Antibody mutations at a charged site on holo-[acyl-carrier-protein] synthase

The site on this bacterial enzyme posed a problem of mixed chemistry: acidic and basic side chains lay close together across strands and short helices, with hydrophobic residues among them. The binder was an antibody Fv, numbered here sequentially along each chain. All structures and outcomes came from computational prediction and may differ from real binding.

Target: MIIGIGVDVCDISRWEAAVQRHPGMVRKMLTHTEAVMPARSQAARFAAKEALYKALGGGEGLSWQDCEVVTDGEAVRFELRGSLARRAEELGVRRVHLSLTHDAGVAVAMVVCEG

Starting Fv: VH: QVQLVQSGAEVKKPGSSVKVSCKASGGTLNLYTISWVRQAPGQGLEWMGWIIADNGKTNYAQKFQGRVIITADESSNTAYMELNSLKSEDTAVYYCAKSTIPLSSDPPYGNPPDLIIWGQGTMVTVSS VL: DIVLTQTPLSLPVSLGDQASISCRSSQSLLHSDGNTYLHWYLQKPGQSPKLLIYKFANRESGVPDRFSGSGSGTDFTLKISRVEAEDLGVYFCSQSLQNQPITFGAGTKLELK

Here is the predicted structure of the unmutated complex.
Amino acid sequence: MIIGIGVDVCDISRWEAAVQRHPGMVRKMLTHTEAVMPARSQAARFAAKEALYKALGGGEGLSWQDCEVVTDGEAVRFELRGSLARRAEELGVRRVHLSLTHDAGVAVAMVVCEG
Amino acid sequence: QVQLVQSGAEVKKPGSSVKVSCKASGGTLNLYTISWVRQAPGQGLEWMGWIIADNGKTNYAQKFQGRVIITADESSNTAYMELNSLKSEDTAVYYCAKSTIPLSSDPPYGNPPDLIIWGQGTMVTVSS
Amino acid sequence: DIVLTQTPLSLPVSLGDQASISCRSSQSLLHSDGNTYLHWYLQKPGQSPKLLIYKFANRESGVPDRFSGSGSGTDFTLKISRVEAEDLGVYFCSQSLQNQPITFGAGTKLELK
Repeated sequence: MIIGIGVDVCDISRWEAAVQRHPGMVRKMLTHTEAVMPARSQAARFAAKEALYKALGGGEGLSWQDCEVVTDGEAVRFELRGSLARRAEELGVRRVHLSLTHDAGVAVAMVVCEG
Repeated sequence: QVQLVQSGAEVKKPGSSVKVSCKASGGTLNLYTISWVRQAPGQGLEWMGWIIADNGKTNYAQKFQGRVIITADESSNTAYMELNSLKSEDTAVYYCAKSTIPLSSDPPYGNPPDLIIWGQGTMVTVSS
Repeated sequence: DIVLTQTPLSLPVSLGDQASISCRSSQSLLHSDGNTYLHWYLQKPGQSPKLLIYKFANRESGVPDRFSGSGSGTDFTLKISRVEAEDLGVYFCSQSLQNQPITFGAGTKLELK
């Protein structure tokens, strides 16, 4: 059963400019591992986390640091902890699916939460 | 939030078996990889194996291969660790611990990244 | 198996001291996914272990900012900027590198002088 779906798009150049204007944004939104990645990979991770928020129905009190996008062979996956893991548990989520791509200067993420 | 509550202390004779339970509350076991780690008195931590509760896939430490059986029961939201052919050297506190949602669904399965929440521990004493 | 060697095994301190604990791995813990799979746990007397630092430098939620992790490849350090009484216990490093058995260091006991 599908609990929720989220899609998000992040313009890589706009992400890069925002990071330059607000360096603390990276420390707030990305884990240490994610924060040292190239801008296109950071933008993809940002889009992935935004898509996850949408798939979980949004929500106050969720922390950006409570998830990390990690590589699993050829695919990427979320690692969920803290507030995000609790929200997924409350909603009855059993699996979280993530797909990422970049093309034409944007990063796109799609998230499906399955119960 | 998820909490892990383990079954009570046990005293066993050599050659017997023990089955320790680990019940999850505040969430579903299916979101997690459950690891079993033991600690002999005055000793360090020793990983025994893990189970991906959603699909039942396990990975056992070589030392315990053939003696340990790790299972999960969705209806009771409980994981189990059974250790057979007990020896006095198996006297230890046995912990279950949860990790994040599994990193891989395809063989070979990878390790969970870390052990986020631990059960309170179950003392198993093996004595003649 | 990947061997983790902790030093020191015992670290006597006074409250308010800075403490530094080392963990060395027999091989690199850096994975091709960009993560370094080294973690730190604290086991207080009579309690189960508690995660402090995951993936060498990330503090788990609720862990005070006086704890920090650093290192690279094979050499890792846990620092406590100002030791408090609640920090006493045994610190373990652990690795969970993919396709390797999970292993732990022998522990470092942080205790009062």

Binder residues are labelled heavy or light, and unlabelled residues belong to the target. The starting Fv served as the initial working design.

The first design combined Y to N at heavy position 32 with P to K at heavy position 113. The tyrosine had packed against and hydrogen-bonded to E89, and the proline had rested on E79. Set against the working design, the variant was predicted to be a much weaker binder. It had no reliable bound arrangement, and the effects of the two mutations could not be separated.

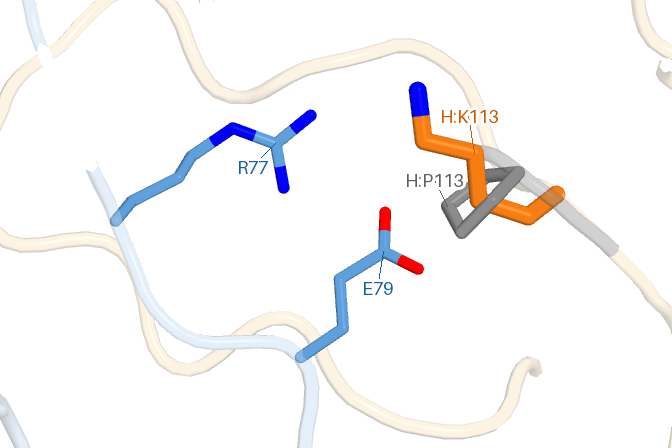
P to K at heavy 113 with target R77 and E79, showing the old side chain in gray, the new in orange and target residues in blue. Dashes in these pictures mark polar contacts in a single prediction; the text follows the consensus of the predictions, so the two can differ.

Next came N to R at heavy position 30, in CDR-H1, where asparagine had packed on R94. Binding was expected to increase, and this became the working design. Arginine kept that contact despite the like charge, perhaps because its long side chain could lie along R94. Elsewhere, heavy L103 gained a backbone hydrogen bond with V96 and heavy S104 packed on R77.

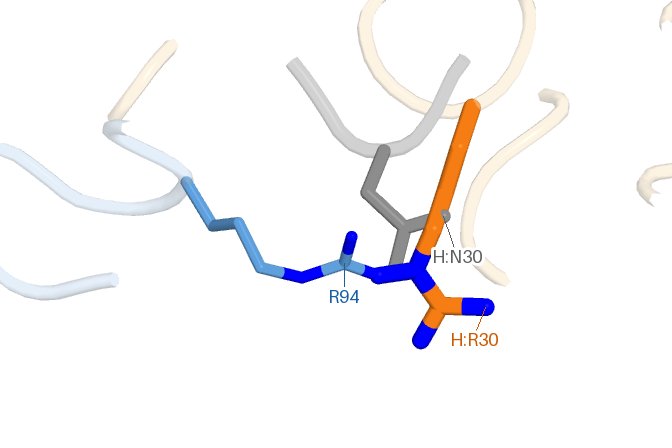
N to R at heavy 30, with target R94.

Two CDR-H3 mutations followed together, T to Y at heavy position 100 and L to Y at heavy position 103. The threonine had touched R81, while the leucine had packed on L80 and R94 through V96 and paired with the V96 backbone. The complex was predicted to form much less readily. Heavy Y100 reached the G82 backbone and A85, and heavy Y103 added V93, but the V96 pairing disappeared. Two large rings may have displaced the loop.

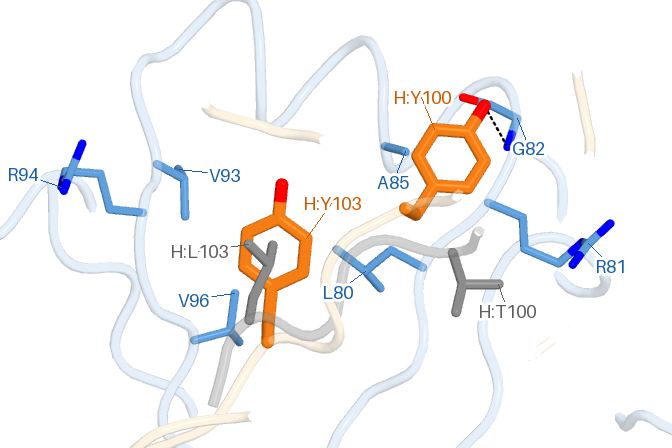
T to Y at heavy 100 and L to Y at heavy 103, with target L80, R81, G82, A85, V93, R94 and V96.

Y to D at heavy position 32 replaced the tyrosine that packed and hydrogen-bonded at E89. Predicted affinity fell sharply, and no dependable complex emerged. Like the earlier asparagine, aspartate lacked the ring's reach and surface, and its charge probably also repelled E89.

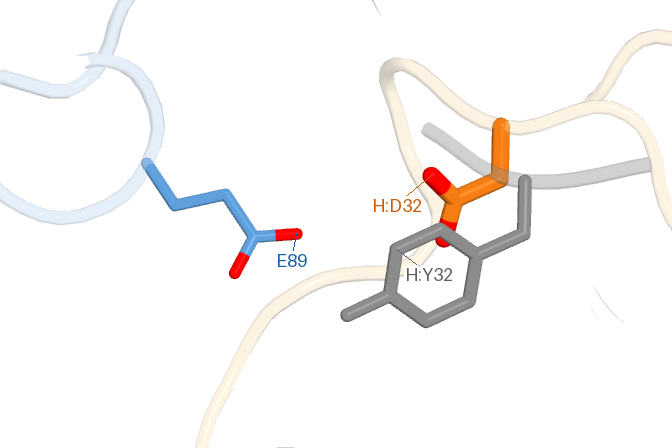
Y to D at heavy 32, with target E89.

S to E at heavy position 104 changed a small CDR-H3 residue lying against R77. The variant looked like a far worse binder in the prediction, with no trustworthy placement on the target. Although glutamate could complement arginine, it may have been too large here or too near D72.

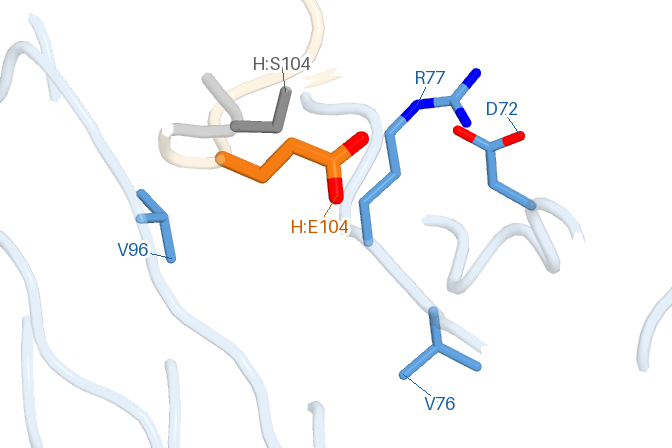
S to E at heavy 104, with target D72, V76, R77 and V96.

R to I at heavy position 30 replaced the arginine lying along R94. The variant was computed to be a weaker binder than the working design. Isoleucine made no lasting target contact, suggesting that a branched, nonpolar side chain could not engage R94 as asparagine and arginine had.

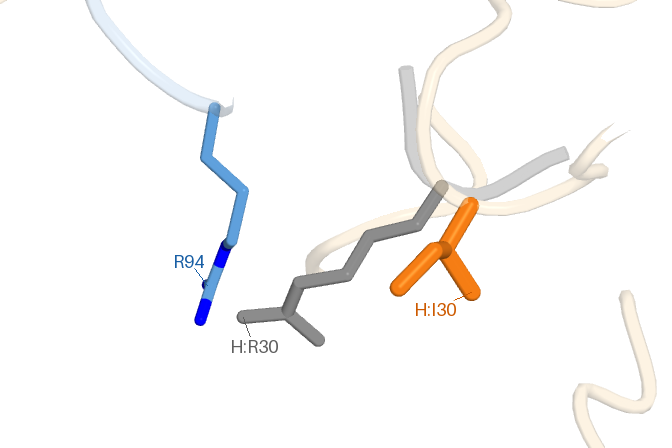
R to I at heavy 30, with target R94.

The next design paired P to G at heavy position 107 with Y to D at heavy position 109, two CDR-H3 residues with no steady target contact. Binding was expected to increase, and both mutations entered the working design. Glycine only grazed R95, and aspartate stayed clear of the target. However, heavy L103 switched its backbone hydrogen bond to F78, and heavy S104 took over at V96. The loop may have become freer to align with the target's strands.

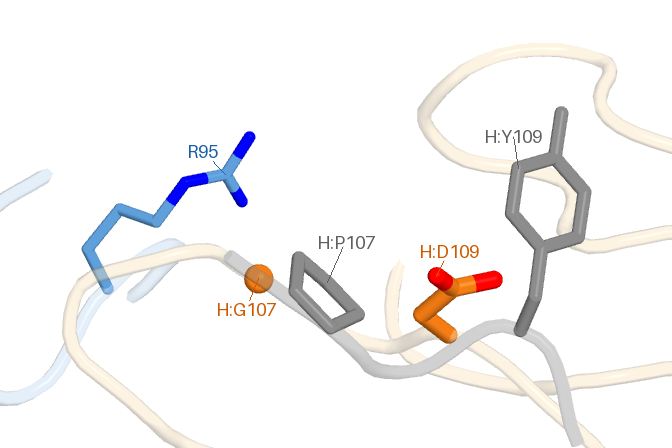
P to G at heavy 107 and Y to D at heavy 109, with target R95.

P to I at heavy position 102 replaced a proline that only brushed R77 and F78. The modelled complex formed more readily, and the mutation was kept. Isoleucine packed on R77 and E79, although some contacts elsewhere lapsed, including the heavy D54 salt bridge with R95. Its beta-branched shape favors extended backbones, which may have suited a loop running beside a strand.

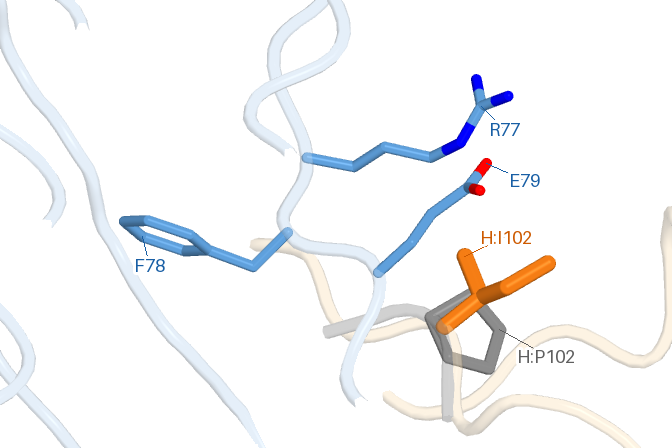
P to I at heavy 102, with target R77, F78 and E79.

T to I at heavy position 100 removed a threonine that by then packed on E79 and L80 and hydrogen-bonded to R81. Predicted affinity held about steady, and the working design retained threonine. Isoleucine packed on E79 and R81 without the hydrogen bond, suggesting that the shared branched shape mattered more than the hydroxyl.

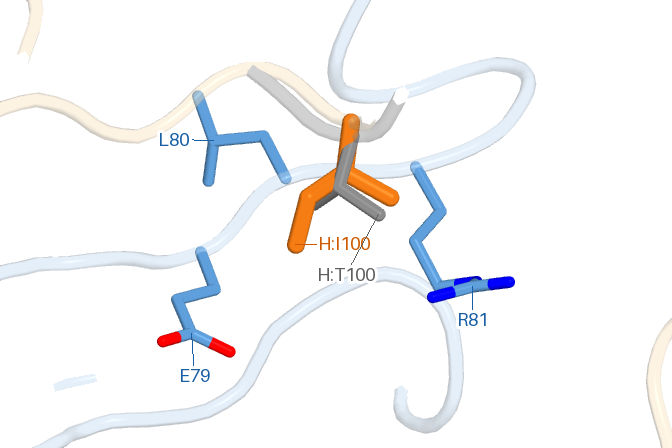
T to I at heavy 100, with target E79, L80 and R81.

I to L at heavy position 102 exchanged the residue packed on R77 and E79 for its isomer. The variant looked like a much worse binder in the model. Leucine scarcely reached F78, and heavy S104 and S105 both lost their backbone bonds to V96. Since even proline had allowed pairing at V96, leucine's shape, branching farther from the backbone, probably disturbed the loop's fit.

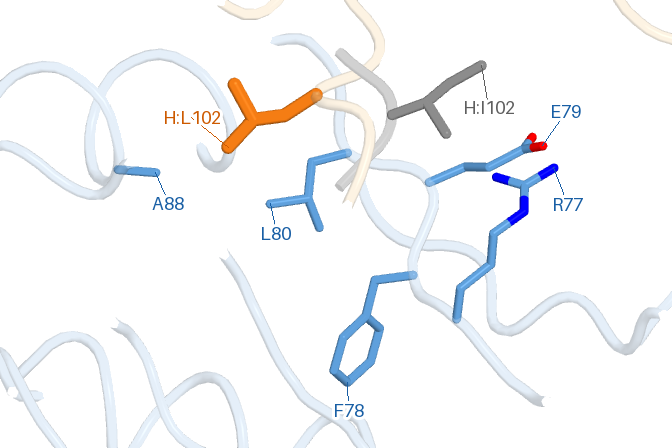
I to L at heavy 102, with target R77, F78, E79, L80 and A88.

T to Y at heavy position 100 was then tested alone, replacing the threonine in contact with E79, L80 and R81. This variant was a weaker predicted binder than the working design. Tyrosine kept only the packing on R81, so the ring seemed too bulky to sit where threonine had.

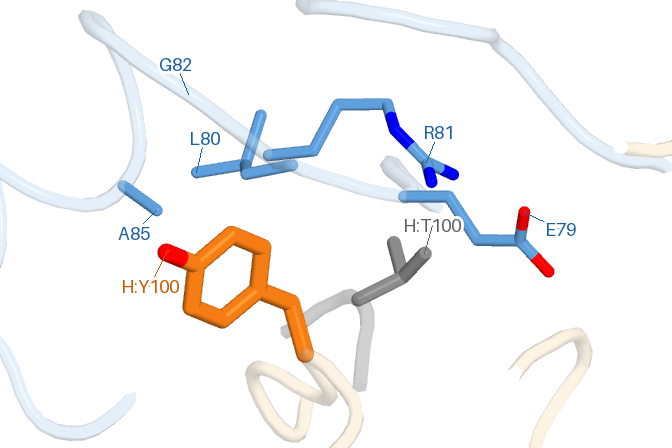
T to Y at heavy 100, with target E79, L80, R81, G82 and A85.

L to R at heavy position 31 changed a CDR-H1 leucine resting on E89. Binding was expected to decrease. Arginine left E89, hydrogen-bonded to the backbone of G92 and V93, and packed on those residues and R94. The added contacts did not explain the decline, though losing the E89 packing or bringing another positive charge near R94 might have contributed.

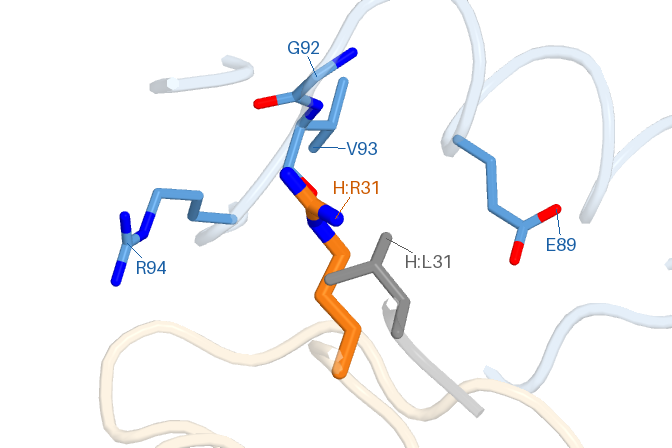
L to R at heavy 31, with target E89, G92, V93 and R94.

I to E at heavy position 116 altered a CDR-H3 residue that packed on R81. The complex was computed to form more readily, and this became the working design. Glutamate still packed on R81 and plausibly complemented its charge, although no salt bridge appeared between them. Heavy D54 regained its salt bridge with R95, and heavy L103 returned to L80.

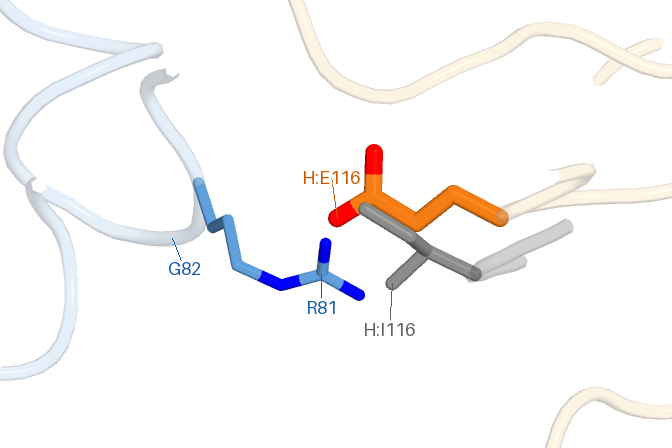
I to E at heavy 116, with target R81 and G82.

L to K at heavy position 103 replaced a leucine that packed on L80, V93 and V96 and paired with the F78 backbone. Modelled affinity fell steeply. Lysine made only a backbone bond with V96, and heavy T100 lost its packing on E79 and L80. The hydrophobic patch probably could not accommodate a charge, and the loop shifted.

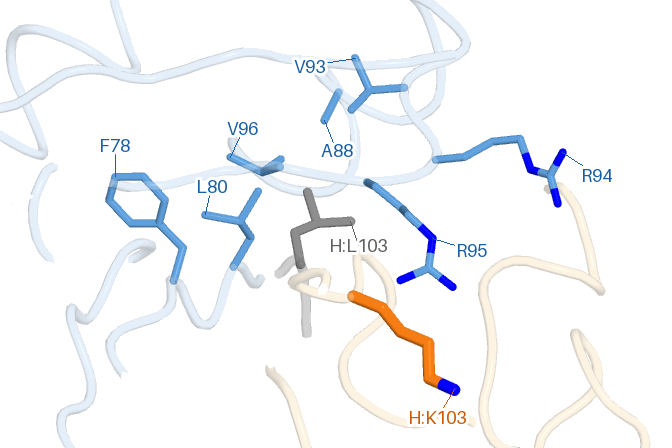
L to K at heavy 103, with target F78, L80, A88, V93, R94, R95 and V96.

I to D at heavy position 101 changed a residue that paired with the L80 backbone and packed on E89. In the prediction, the variant looked like a far worse binder and had no credible bound position. Aspartate likely removed useful nonpolar surface while placing a negative charge near E89.

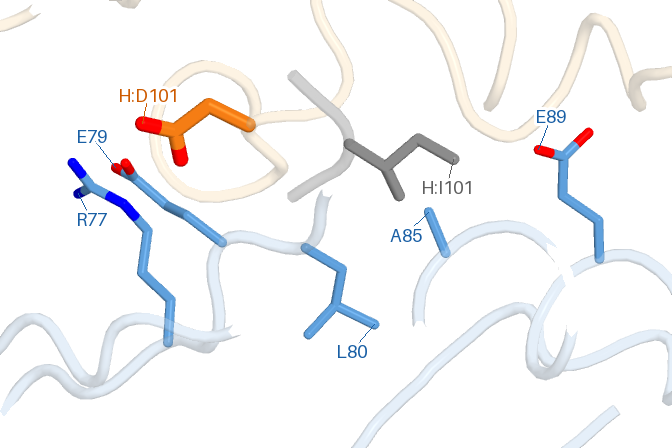
I to D at heavy 101, laid onto the earlier design's pose, with target R77, E79, L80, A85 and E89.

T to K at heavy position 100 again replaced the threonine that touched E79 and L80 and hydrogen-bonded to R81. The variant was predicted to be a much weaker binder. Lysine formed a salt bridge with E79 but sat near the like charge of R81, and heavy L103 came away from L80 and V93. Repulsion and loop displacement apparently outweighed the new ion pair.

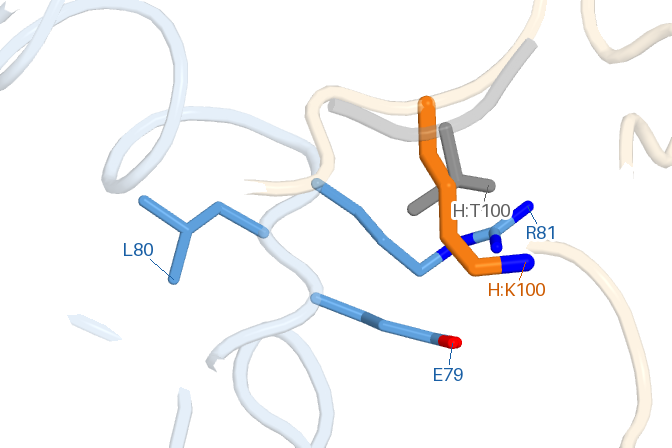
T to K at heavy 100, with target E79, L80 and R81.

D to Y at heavy position 109 restored the original residue where aspartate had no steady target contact. Binding was expected to stay about level, and aspartate was retained. Tyrosine only skimmed A75 and R77. This suggested that heavy G107 had supplied the earlier paired gain, although other mutations had accumulated since.

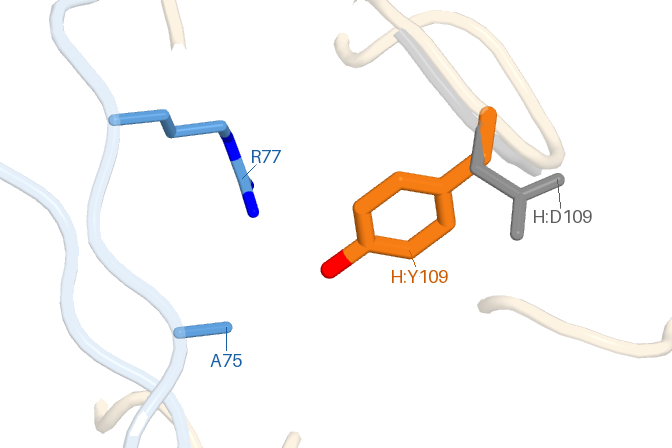
D to Y at heavy 109, with target A75 and R77.

The best design carried five heavy-chain mutations: N to R at position 30, P to I at 102, P to G at 107, Y to D at 109 and I to E at 116. It was predicted to bind far better than the start, with a confidently modelled interface.

Final Fv: VH: QVQLVQSGAEVKKPGSSVKVSCKASGGTLRLYTISWVRQAPGQGLEWMGWIIADNGKTNYAQKFQGRVIITADESSNTAYMELNSLKSEDTAVYYCAKSTIILSSDGPDGNPPDLEIWGQGTMVTVSS VL: DIVLTQTPLSLPVSLGDQASISCRSSQSLLHSDGNTYLHWYLQKPGQSPKLLIYKFANRESGVPDRFSGSGSGTDFTLKISRVEAEDLGVYFCSQSLQNQPITFGAGTKLELK

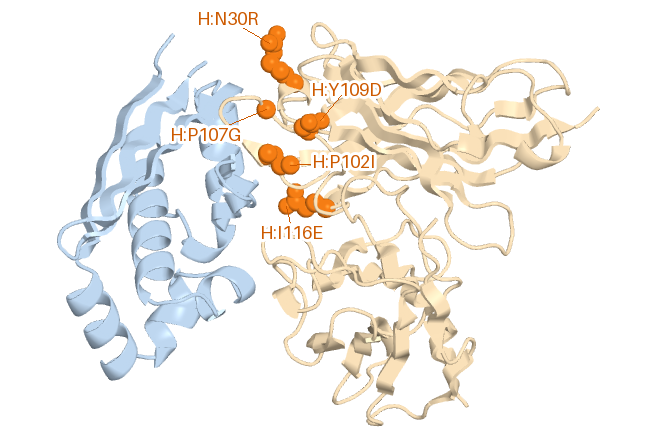
The final complex, with the target in pale blue, the binder in pale orange and side chains differing from the start as orange spheres.

Overall, the predictions favored a CDR-H3 whose backbone paired with F78, L80 and V96. They preferred a compact branched residue at heavy 100, isoleucine at heavy 101 and 102, leucine at heavy 103 against the hydrophobic patch, a small serine at heavy 104 and probably glycine at heavy 107. In CDR-H1, they favored arginine at heavy 30 beside R94, and leucine at heavy 31 and tyrosine at heavy 32 against E89.

Acidic residues suited R81, with heavy E116 joining the salt-bridging heavy D114 and light E60. Other salt bridges, at positions never mutated, linked heavy D54 to R94 and R95, light D33 to R77, and light K55 to E68 and E79. The predictions argued against acids at heavy 32, 101 and 104, lysine at heavy 100 or 103, tyrosine at heavy 100, leucine at heavy 102, and added side-chain contacts that came at the expense of backbone pairing.